# Changing a minibinder against chorismate mutase

The target is chorismate mutase: MDVINTLQPADCAGMQDIRSEIDRLDQAVIKLLGKRFQYVLAASKFKTSATSVRAPERFQAMLATRRHWAEKEGLNADAIEKMYSDLVNHFIAEEMKHWAAAQTDT

The starting binder: SNLANASPEELARIEELKAELTALQAELKELAAELVEESGGKYKKMQEFFNEYVDLSSEGMKEEDITIPVLERDVKIIKYFIEIAKEQIAKLR

Here is the predicted structure of the unmutated complex.
Amino acid sequence: MDVINTLQPADCAGMQDIRSEIDRLDQAVIKLLGKRFQYVLAASKFKTSATSVRAPERFQAMLATRRHWAEKEGLNADAIEKMYSDLVNHFIAEEMKHWAAAQTDT
Amino acid sequence: SNLANASPEELARIEELKAELTALQAELKELAAELVEESGGKYKKMQEFFNEYVDLSSEGMKEEDITIPVLERDVKIIKYFIEIAKEQIAKLR
Repeated sequence: MDVINTLQPADCAGMQDIRSEIDRLDQAVIKLLGKRFQYVLAASKFKTSATSVRAPERFQAMLATRRHWAEKEGLNADAIEKMYSDLVNHFIAEEMKHWAAAQTDT
Repeated sequence: SNLANASPEELARIEELKAELTALQAELKELAAELVEESGGKYKKMQEFFNEYVDLSSEGMKEEDITIPVLERDVKIIKYFIEIAKEQIAKLR
């Protein structure tokens, strides 16, 4: 993914520059989250049971890797874990809604 | 987190989540049964899936998976299943 910053942090002349660069980063983050969501929706056709959907061991392992990645970026691991937990649980619920709608096409 | 190592605050939160989850699980099973009856049986696969999820998130839950993040996930997902069932029942009436 292309980083779309036009000014490095040290080169910002004031808060307008700072806010503009943060806005660019946040837009890129949201774009990536949208892409992630499309893969979550696509996964529904491969999930054939509640066991495969619930998968608590995979969920906990996923949170552990996000904590590790957060630490590498200098971010608070607890904060990032919470963010991903909330996000992923929302995406899974939306995936299940999509799956449930497909079951009613009989 | 391991229940043996949980703080009093964590234990209280876990018990709160378990109580909420139990109530939601009962509600989902009732709605799923109502949906199947109201639809003349069209939603049986959905009922089976919801009941399986309820079982896995209650009697089928491994002790090592009784953690706040996993319980919060189950609560959120079952709330969405309930919303889905209610929406479909409303469409039949």

None of these binders was made or tested; all structures and binding effects are predictions.

## Along the binder's second and third helices

In the starting design, the first incumbent, Asp65 hydrogen-bonds to target Gln60 near Pro56 and Glu57. Binder Arg73 rests on target Phe59 and hydrogen-bonds to Asn89 and the Val53 and Arg54 backbone. Does Asp65Trp + Arg73Trp improve binding?

Result: No, predicted binding is on a par, and the incumbent stays. Trp65 finds no lasting partner. Trp73 keeps the Val53 bond and covers target Arg54 to Pro56, Phe59 and Ile92, while binder Lys76 now bonds to Asn89. Gains may offset losses.

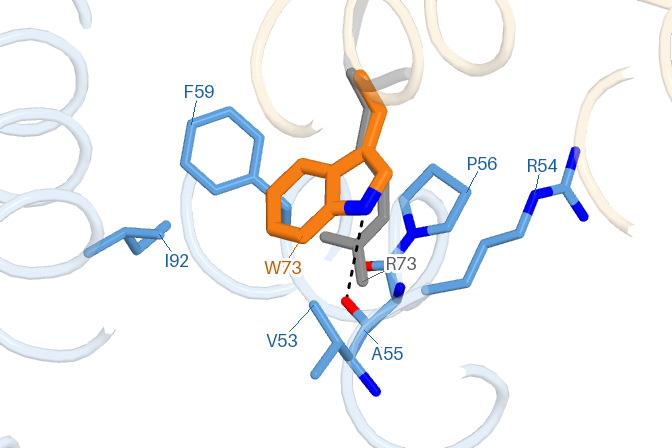
Arg73Trp by target Val53, Phe59 and Ile92, the old binder overlaid on the new pose, with the old side chain gray, the new orange and the target blue. Here and below, any dashes link polar atoms that lie close in one sampled model; some don't hold up in repeat predictions, and the text doesn't count them.

Binder Leu56 lies against target Ala50 and Thr51, with a backbone hydrogen bond to Arg54; binder Glu87 grazes target Lys97. Would Leu56Phe + Glu87Met be a stronger or weaker candidate?

Result: Weaker, by prediction. Phe56 keeps only Thr51, and Met87 makes no regular contact. The ring may fit this spot less well than leucine.

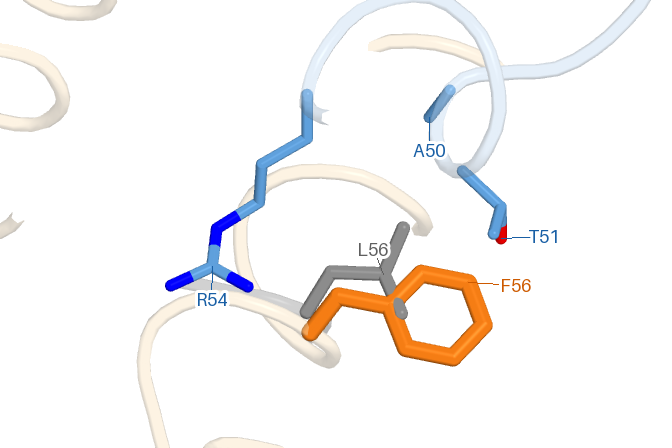
Leu56Phe beside target Ala50, Thr51 and Arg54.

Binder Glu52 leans on target Ala50, and binder Phe81 on target Met96. Should Glu52Val + Phe81Pro be avoided?

Result: Yes, predicted binding drops sharply, and the mutant cannot be placed reliably. Proline probably disrupts helix 3, and valine also favors helices less than glutamate does.

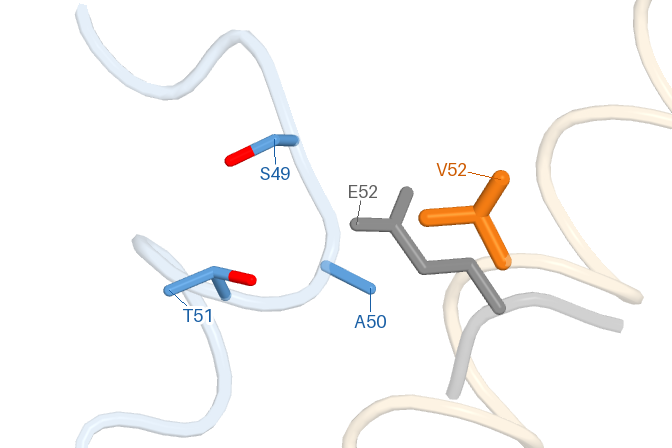
Glu52Val by target Ser49, Ala50 and Thr51, overlaid on the earlier pose.

Binder Lys45 skims target Trp99 and Gln103, while binder Glu52, Arg73 and Phe81 meet target Ala50, the Phe59 region and Met96, respectively. Does Lys45Phe + Glu52Leu + Arg73Lys + Phe81Ile bind better than the incumbent?

Result: No, computed binding declines steeply, with no trustworthy pose. Lysine cannot reproduce arginine's spread of hydrogen bonds, but any of the changes could be responsible.

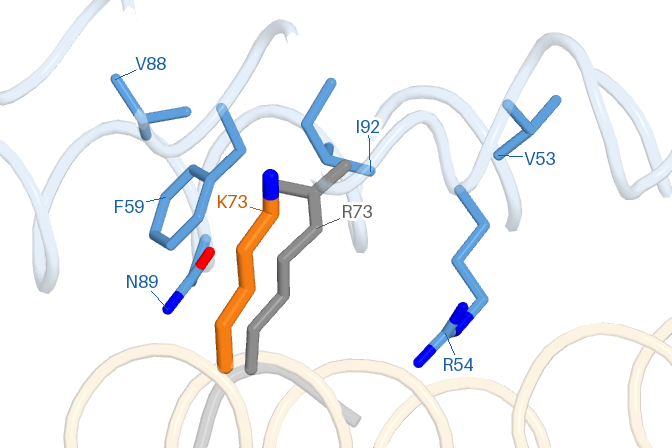
Arg73Lys by target Val53, Arg54, Phe59 and Asn89, overlaid on the earlier pose.

Binder Phe81 covers target Met96, and binder Ile84 meets target Lys97 and Ala100. Is Phe81Ala + Ile84Asp a stronger or weaker candidate?

Result: Neither; it is predicted to be about equivalent, and the incumbent stays. Ala81 loses contact and Asp84 only brushes Ala100. Binder Phe50 and Ile77 take over Met96, which may compensate.

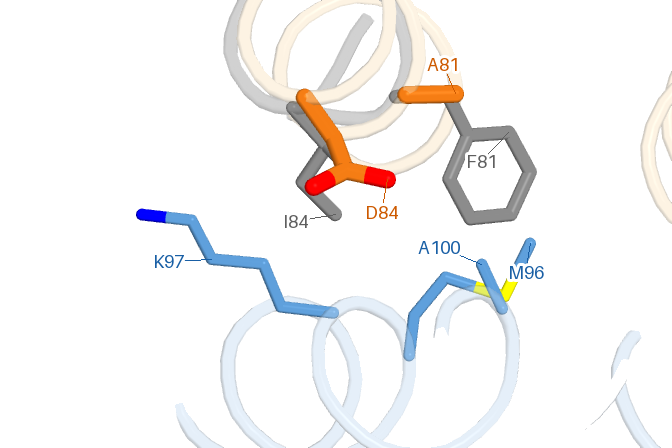
Phe81Ala + Ile84Asp facing target Met96, Lys97 and Ala100.

Binder Leu56 and Arg73 both hydrogen-bond to target Arg54, and Arg73 also to target Val53 and Asn89. Should Leu56Tyr + Arg73Phe be avoided?

Result: Yes, modelled binding drops. Tyr56 still touches target Ala50 and Thr51, and Phe73 lies along Arg54 to Pro56 and Phe59. Neither keeps those hydrogen bonds, a plausible cost.

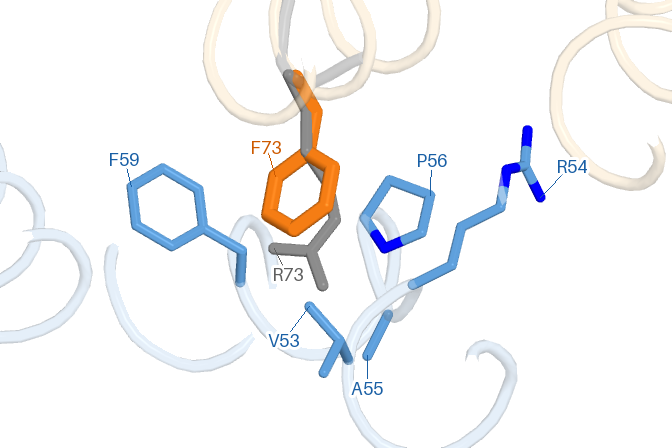
Arg73Phe by target Arg54, Pro56 and Phe59, the old binder overlaid on the new pose.

Binder Lys42 just reaches target Thr106, and binder Glu52 sits against target Ala50. Does Lys42Glu + Glu52Phe improve on the incumbent?

Result: No, predicted binding falls far, and no dependable pose emerges. Every hydrophobic replacement of Glu52 so far has fared badly, suggesting a preference for a polar residue, though none came alone.

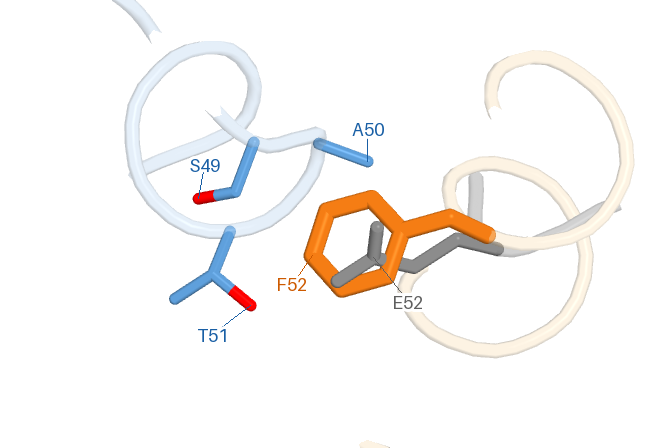
Glu52Phe by target Ser49, Ala50 and Thr51, overlaid on the earlier pose.

Binder Tyr53 and Leu56 share target Ala50 and Arg54, binder Ile77 touches target Ile92, and binder Lys42 grazes target Thr106. Would Lys42Ile + Tyr53Leu + Leu56Gln + Ile77Arg be stronger or weaker?

Result: Much weaker, the prediction suggests, with its placement uncertain. Arginine may be ill suited to the nonpolar Ile92, and the other changes could loosen the hold around Ala50.

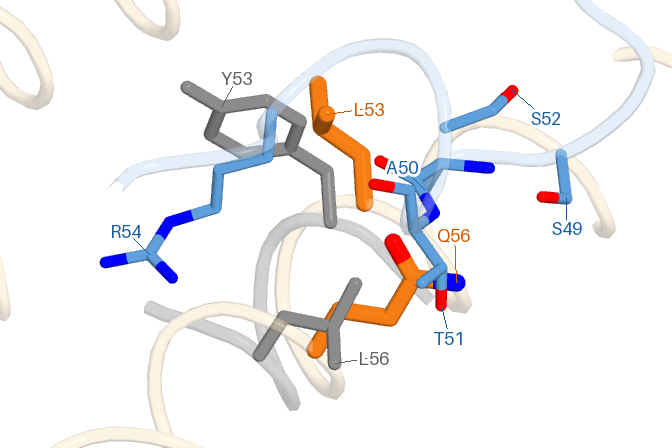
Tyr53Leu + Leu56Gln by target Ala50, Thr51 and Arg54, overlaid on the earlier pose.

## Around the target's Arg54 and Asn89

Binder Tyr53 lies against target Ala50 and Arg54, and binder Lys76 against target Asn89. Should Tyr53Ala + Lys76Leu be avoided?

Result: Yes, expected binding drops heavily. Leu76 keeps Asn89 and adds target Ile92, but Ala53 hardly reaches the tyrosine's partners. Losing that ring is the likelier cause.

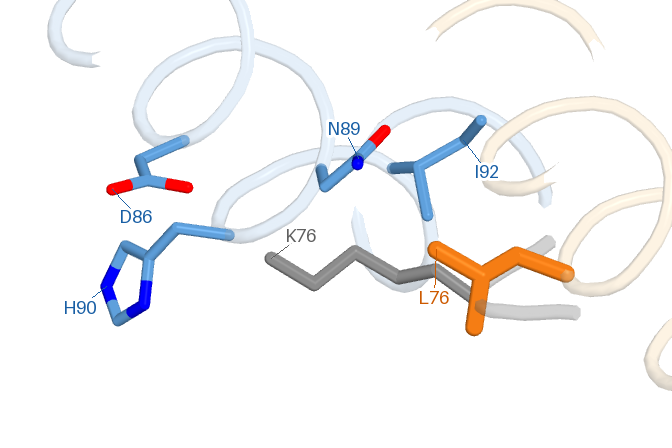
Lys76Leu by target Asn89, His90 and Ile92.

Binder Glu30 has no regular target partner; binder Arg73 touches target Phe59 and bonds to Val53, Arg54 and Asn89. Does Glu30Ala + Arg73Gln improve binding?

Result: Yes, predicted binding improves, and this mutant becomes the incumbent. Gln73 gives up the backbone bonds but keeps Phe59 and the Asn89 bond. Binder Glu52 and Thr67 gain hydrogen bonds to the target's Ala50 backbone and Gln60, respectively. A neutral amide may sit more comfortably near positive Arg54, though Ala30, still away from the target, could help by stabilizing helix 1.

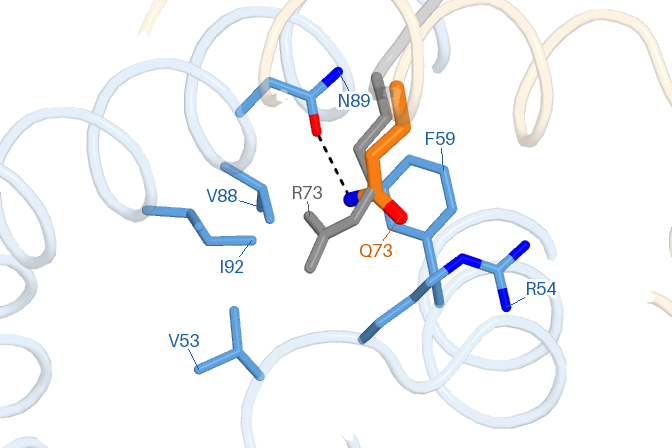
Arg73Gln among target Arg54, Phe59 and Asn89.

Binder Glu63, in a loop, has no lasting target contact, and binder Lys76 touches target Asn89. Would Glu63Lys + Lys76Phe be a stronger or weaker candidate?

Result: Stronger, as modelled, and it is the new incumbent. Phe76 spans target Asn89 and His90, and Lys63 brushes target Glu57, although binder Lys62 loses its salt bridge there. Broader coverage by the ring may help, as may the charge reversal near Glu57.

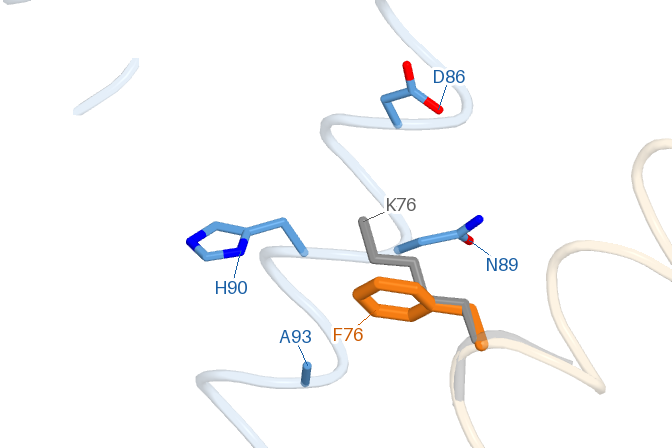
Lys76Phe by target Asn89, His90 and Ala93.

## From the target's Ala93 to Thr104

Binder Phe49 reaches target Ser49, Ala50, Val53, Met96 and Trp99; binder Ile84 touches target Ala100. Should Phe49Ala + Ile84Tyr be avoided?

Result: Yes, computed binding drops. Ala49 retains only Trp99, and Tyr84 merely skims target Ala101. Since an earlier mutant tolerated losing Ile84, the gap left by Phe49 is the likelier cause.

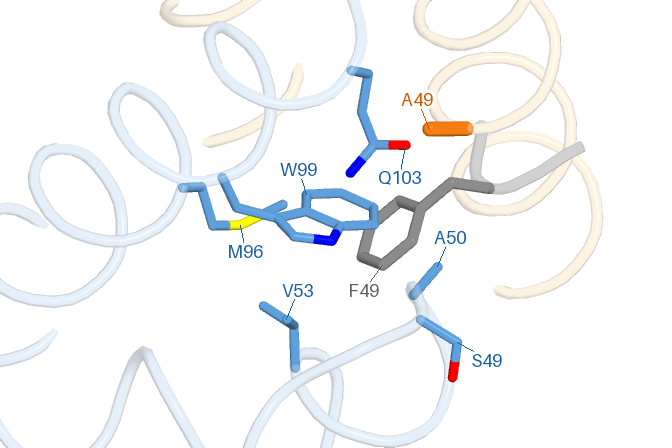
Phe49Ala among target Ala50, Val53, Met96 and Trp99.

Binder Tyr43 touches target Thr104, and binder Tyr80 touches target Ala93 and Lys97; binder Glu37 and Ala85 have no regular target partners. Does Glu37Lys + Tyr43Phe + Tyr80Gln + Ala85Val improve on the incumbent?

Result: Yes, predicted binding improves, and all these changes carry forward. Phe43 keeps Thr104, Gln80 keeps only Ala93, and Lys37 and Val85 stay off the target. Binder Phe50 gains target Trp99, and binder Ile84 regains Lys97. The helices may settle better, but the contacts single out no change.

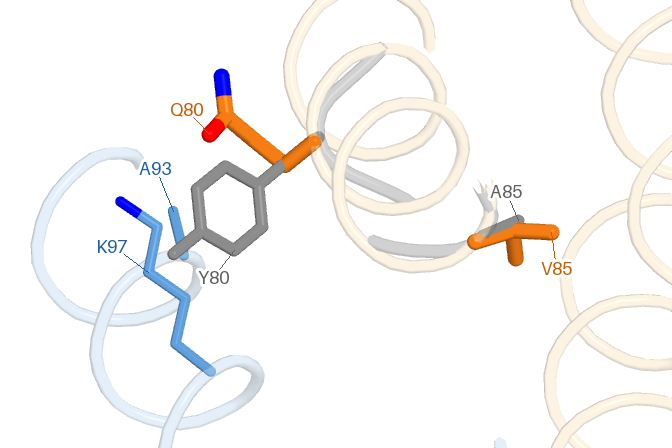
Tyr80Gln + Ala85Val, with target Ala93 and Lys97.

## The target's Phe59, Asn89 and His90

Binder Gln73 touches target Phe59 and bonds to Asn89, while binder Phe76 now covers target Asn89, His90 and Ala93. Binder Lys44 and Lys63 graze target Thr106 and Glu57, respectively. Would Lys44Glu + Lys63Ile + Gln73Glu + Phe76Trp be stronger or weaker?

Result: Far weaker, by prediction. Glu73 stays in place without the hydrogen bond, and Trp76 bonds to the Asn89 backbone but leaves His90 and Ala93. Glu44 and Ile63 lose touch with the target. Glutamate's lack of a donor group and the lost ring coverage may both matter.

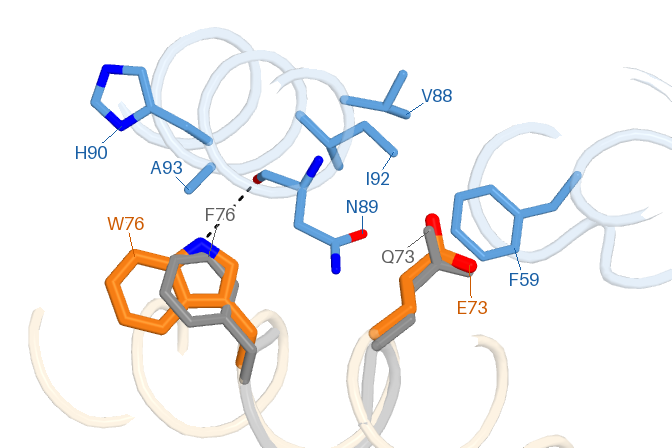
Gln73Glu + Phe76Trp by target Phe59, Asn89, His90 and Ala93.

Binder Pro8 makes no regular target contact, and binder Gln73 meets target Phe59 and Asn89. Should Pro8Glu + Gln73Phe be avoided?

Result: Yes, modelled binding drops. Glu8 remains off the interface, while Phe73 keeps Phe59 and trades Asn89 for Ile92. The lost hydrogen bond probably matters; the roughly neutral Trp73 mutant lost it too, but had a backbone bond and a substitute from binder Lys76.

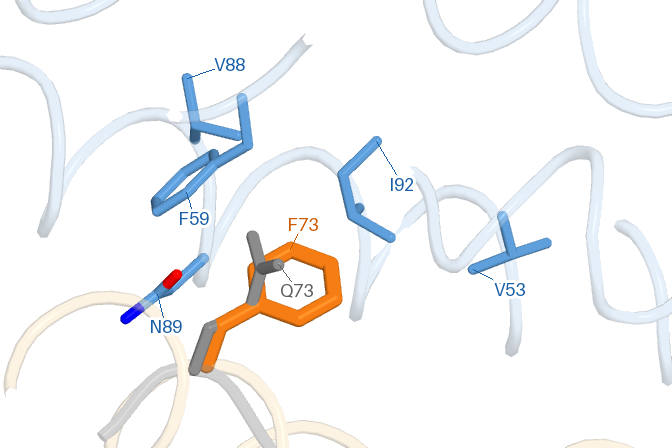
Gln73Phe by target Phe59, Asn89 and Ile92.

Binder Glu52 hydrogen-bonds to the target's Ala50 backbone, and binder Phe76 covers target Asn89, His90 and Ala93. Does Glu52Pro + Phe76Gln improve binding?

Result: No, predicted binding declines greatly, and the pose shifts. Pro52 only skims target Ser52 to Arg54, and binder Phe49 leaves target Ser49 and Ala50. Gln76 bonds to target Asp86 and Asn89 but gives up His90 and Ala93. Proline may distort helix 2, compounding the loss of the ring.

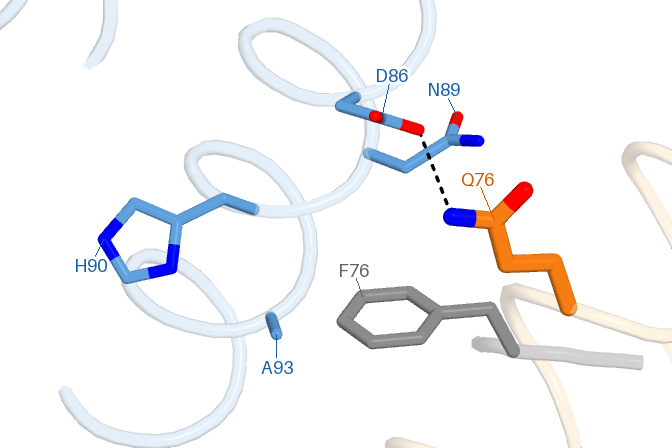
Phe76Gln by target Asp86, Asn89, His90 and Ala93.

Binder Phe76 spans target Asn89, His90 and Ala93, and binder Ile84 touches target Lys97 and Ala100. Would Phe76Ile + Ile84Glu be a stronger or weaker candidate?

Result: Weaker, as computed. Ile76 misses His90, and Glu84 keeps only Ala100. Binder Met46 also loses target Trp99 and Ala100, and binder Phe49 loses Met96. This thinner nonpolar contact may outweigh a new salt bridge from binder Glu72 to target Lys82.

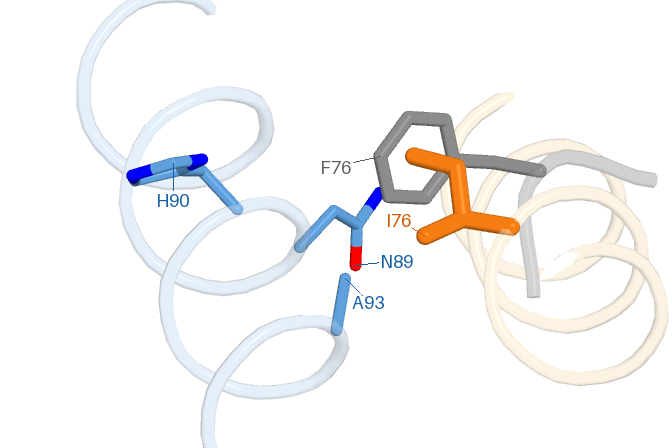
Phe76Ile by target Asn89, His90 and Ala93.

## What the target wants

The best design carries Glu30Ala + Glu37Lys + Tyr43Phe + Glu63Lys + Arg73Gln + Lys76Phe + Tyr80Gln + Ala85Val. It is predicted to bind far better than the start, with a confidently modelled interface.

Its sequence: SNLANASPEELARIEELKAELTALQAELKALAAELVKESGGKFKKMQEFFNEYVDLSSEGMKKEDITIPVLEQDVFIIKQFIEIVKEQIAKLR

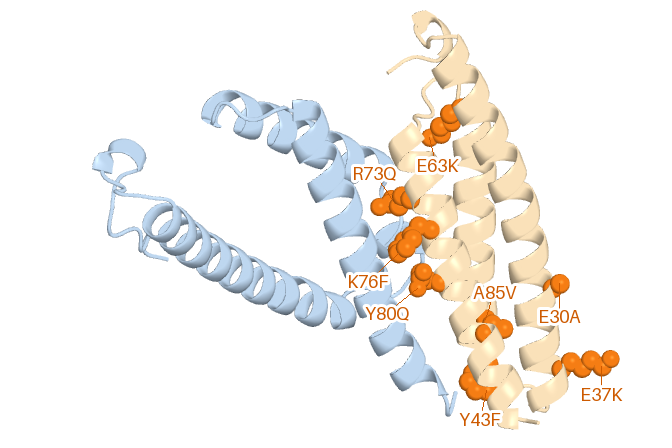
The final complex, target pale blue and binder pale orange, with side chains that differ from the start as orange spheres.

Changes always came in groups, so each preference is an inference. On the binder's helix 2, the predictions favor a large nonpolar residue, Phe49, between target Val53, Met96 and Trp99, flanked by binder Met46 and Phe50. Around target Ala50 they favor polar Glu52, aromatic Tyr53 and aliphatic Leu56.

On helix 3, they favor a neutral amide at 73, touching target Phe59 and bonding to Asn89, and phenylalanine at 76, the only residue tried there that reaches target His90. Binder Asp74 pairs with target Arg54, and binder Ile77 supplies nonpolar contact with target Ile92. Positions 81 and 84 look more forgiving, having accepted alanine and aspartate together.

The predictions argue against proline within these helices, hydrophobic residues at 52, shrinking Phe49 or Tyr53, rings at 56, and phenylalanine or glutamate at 73.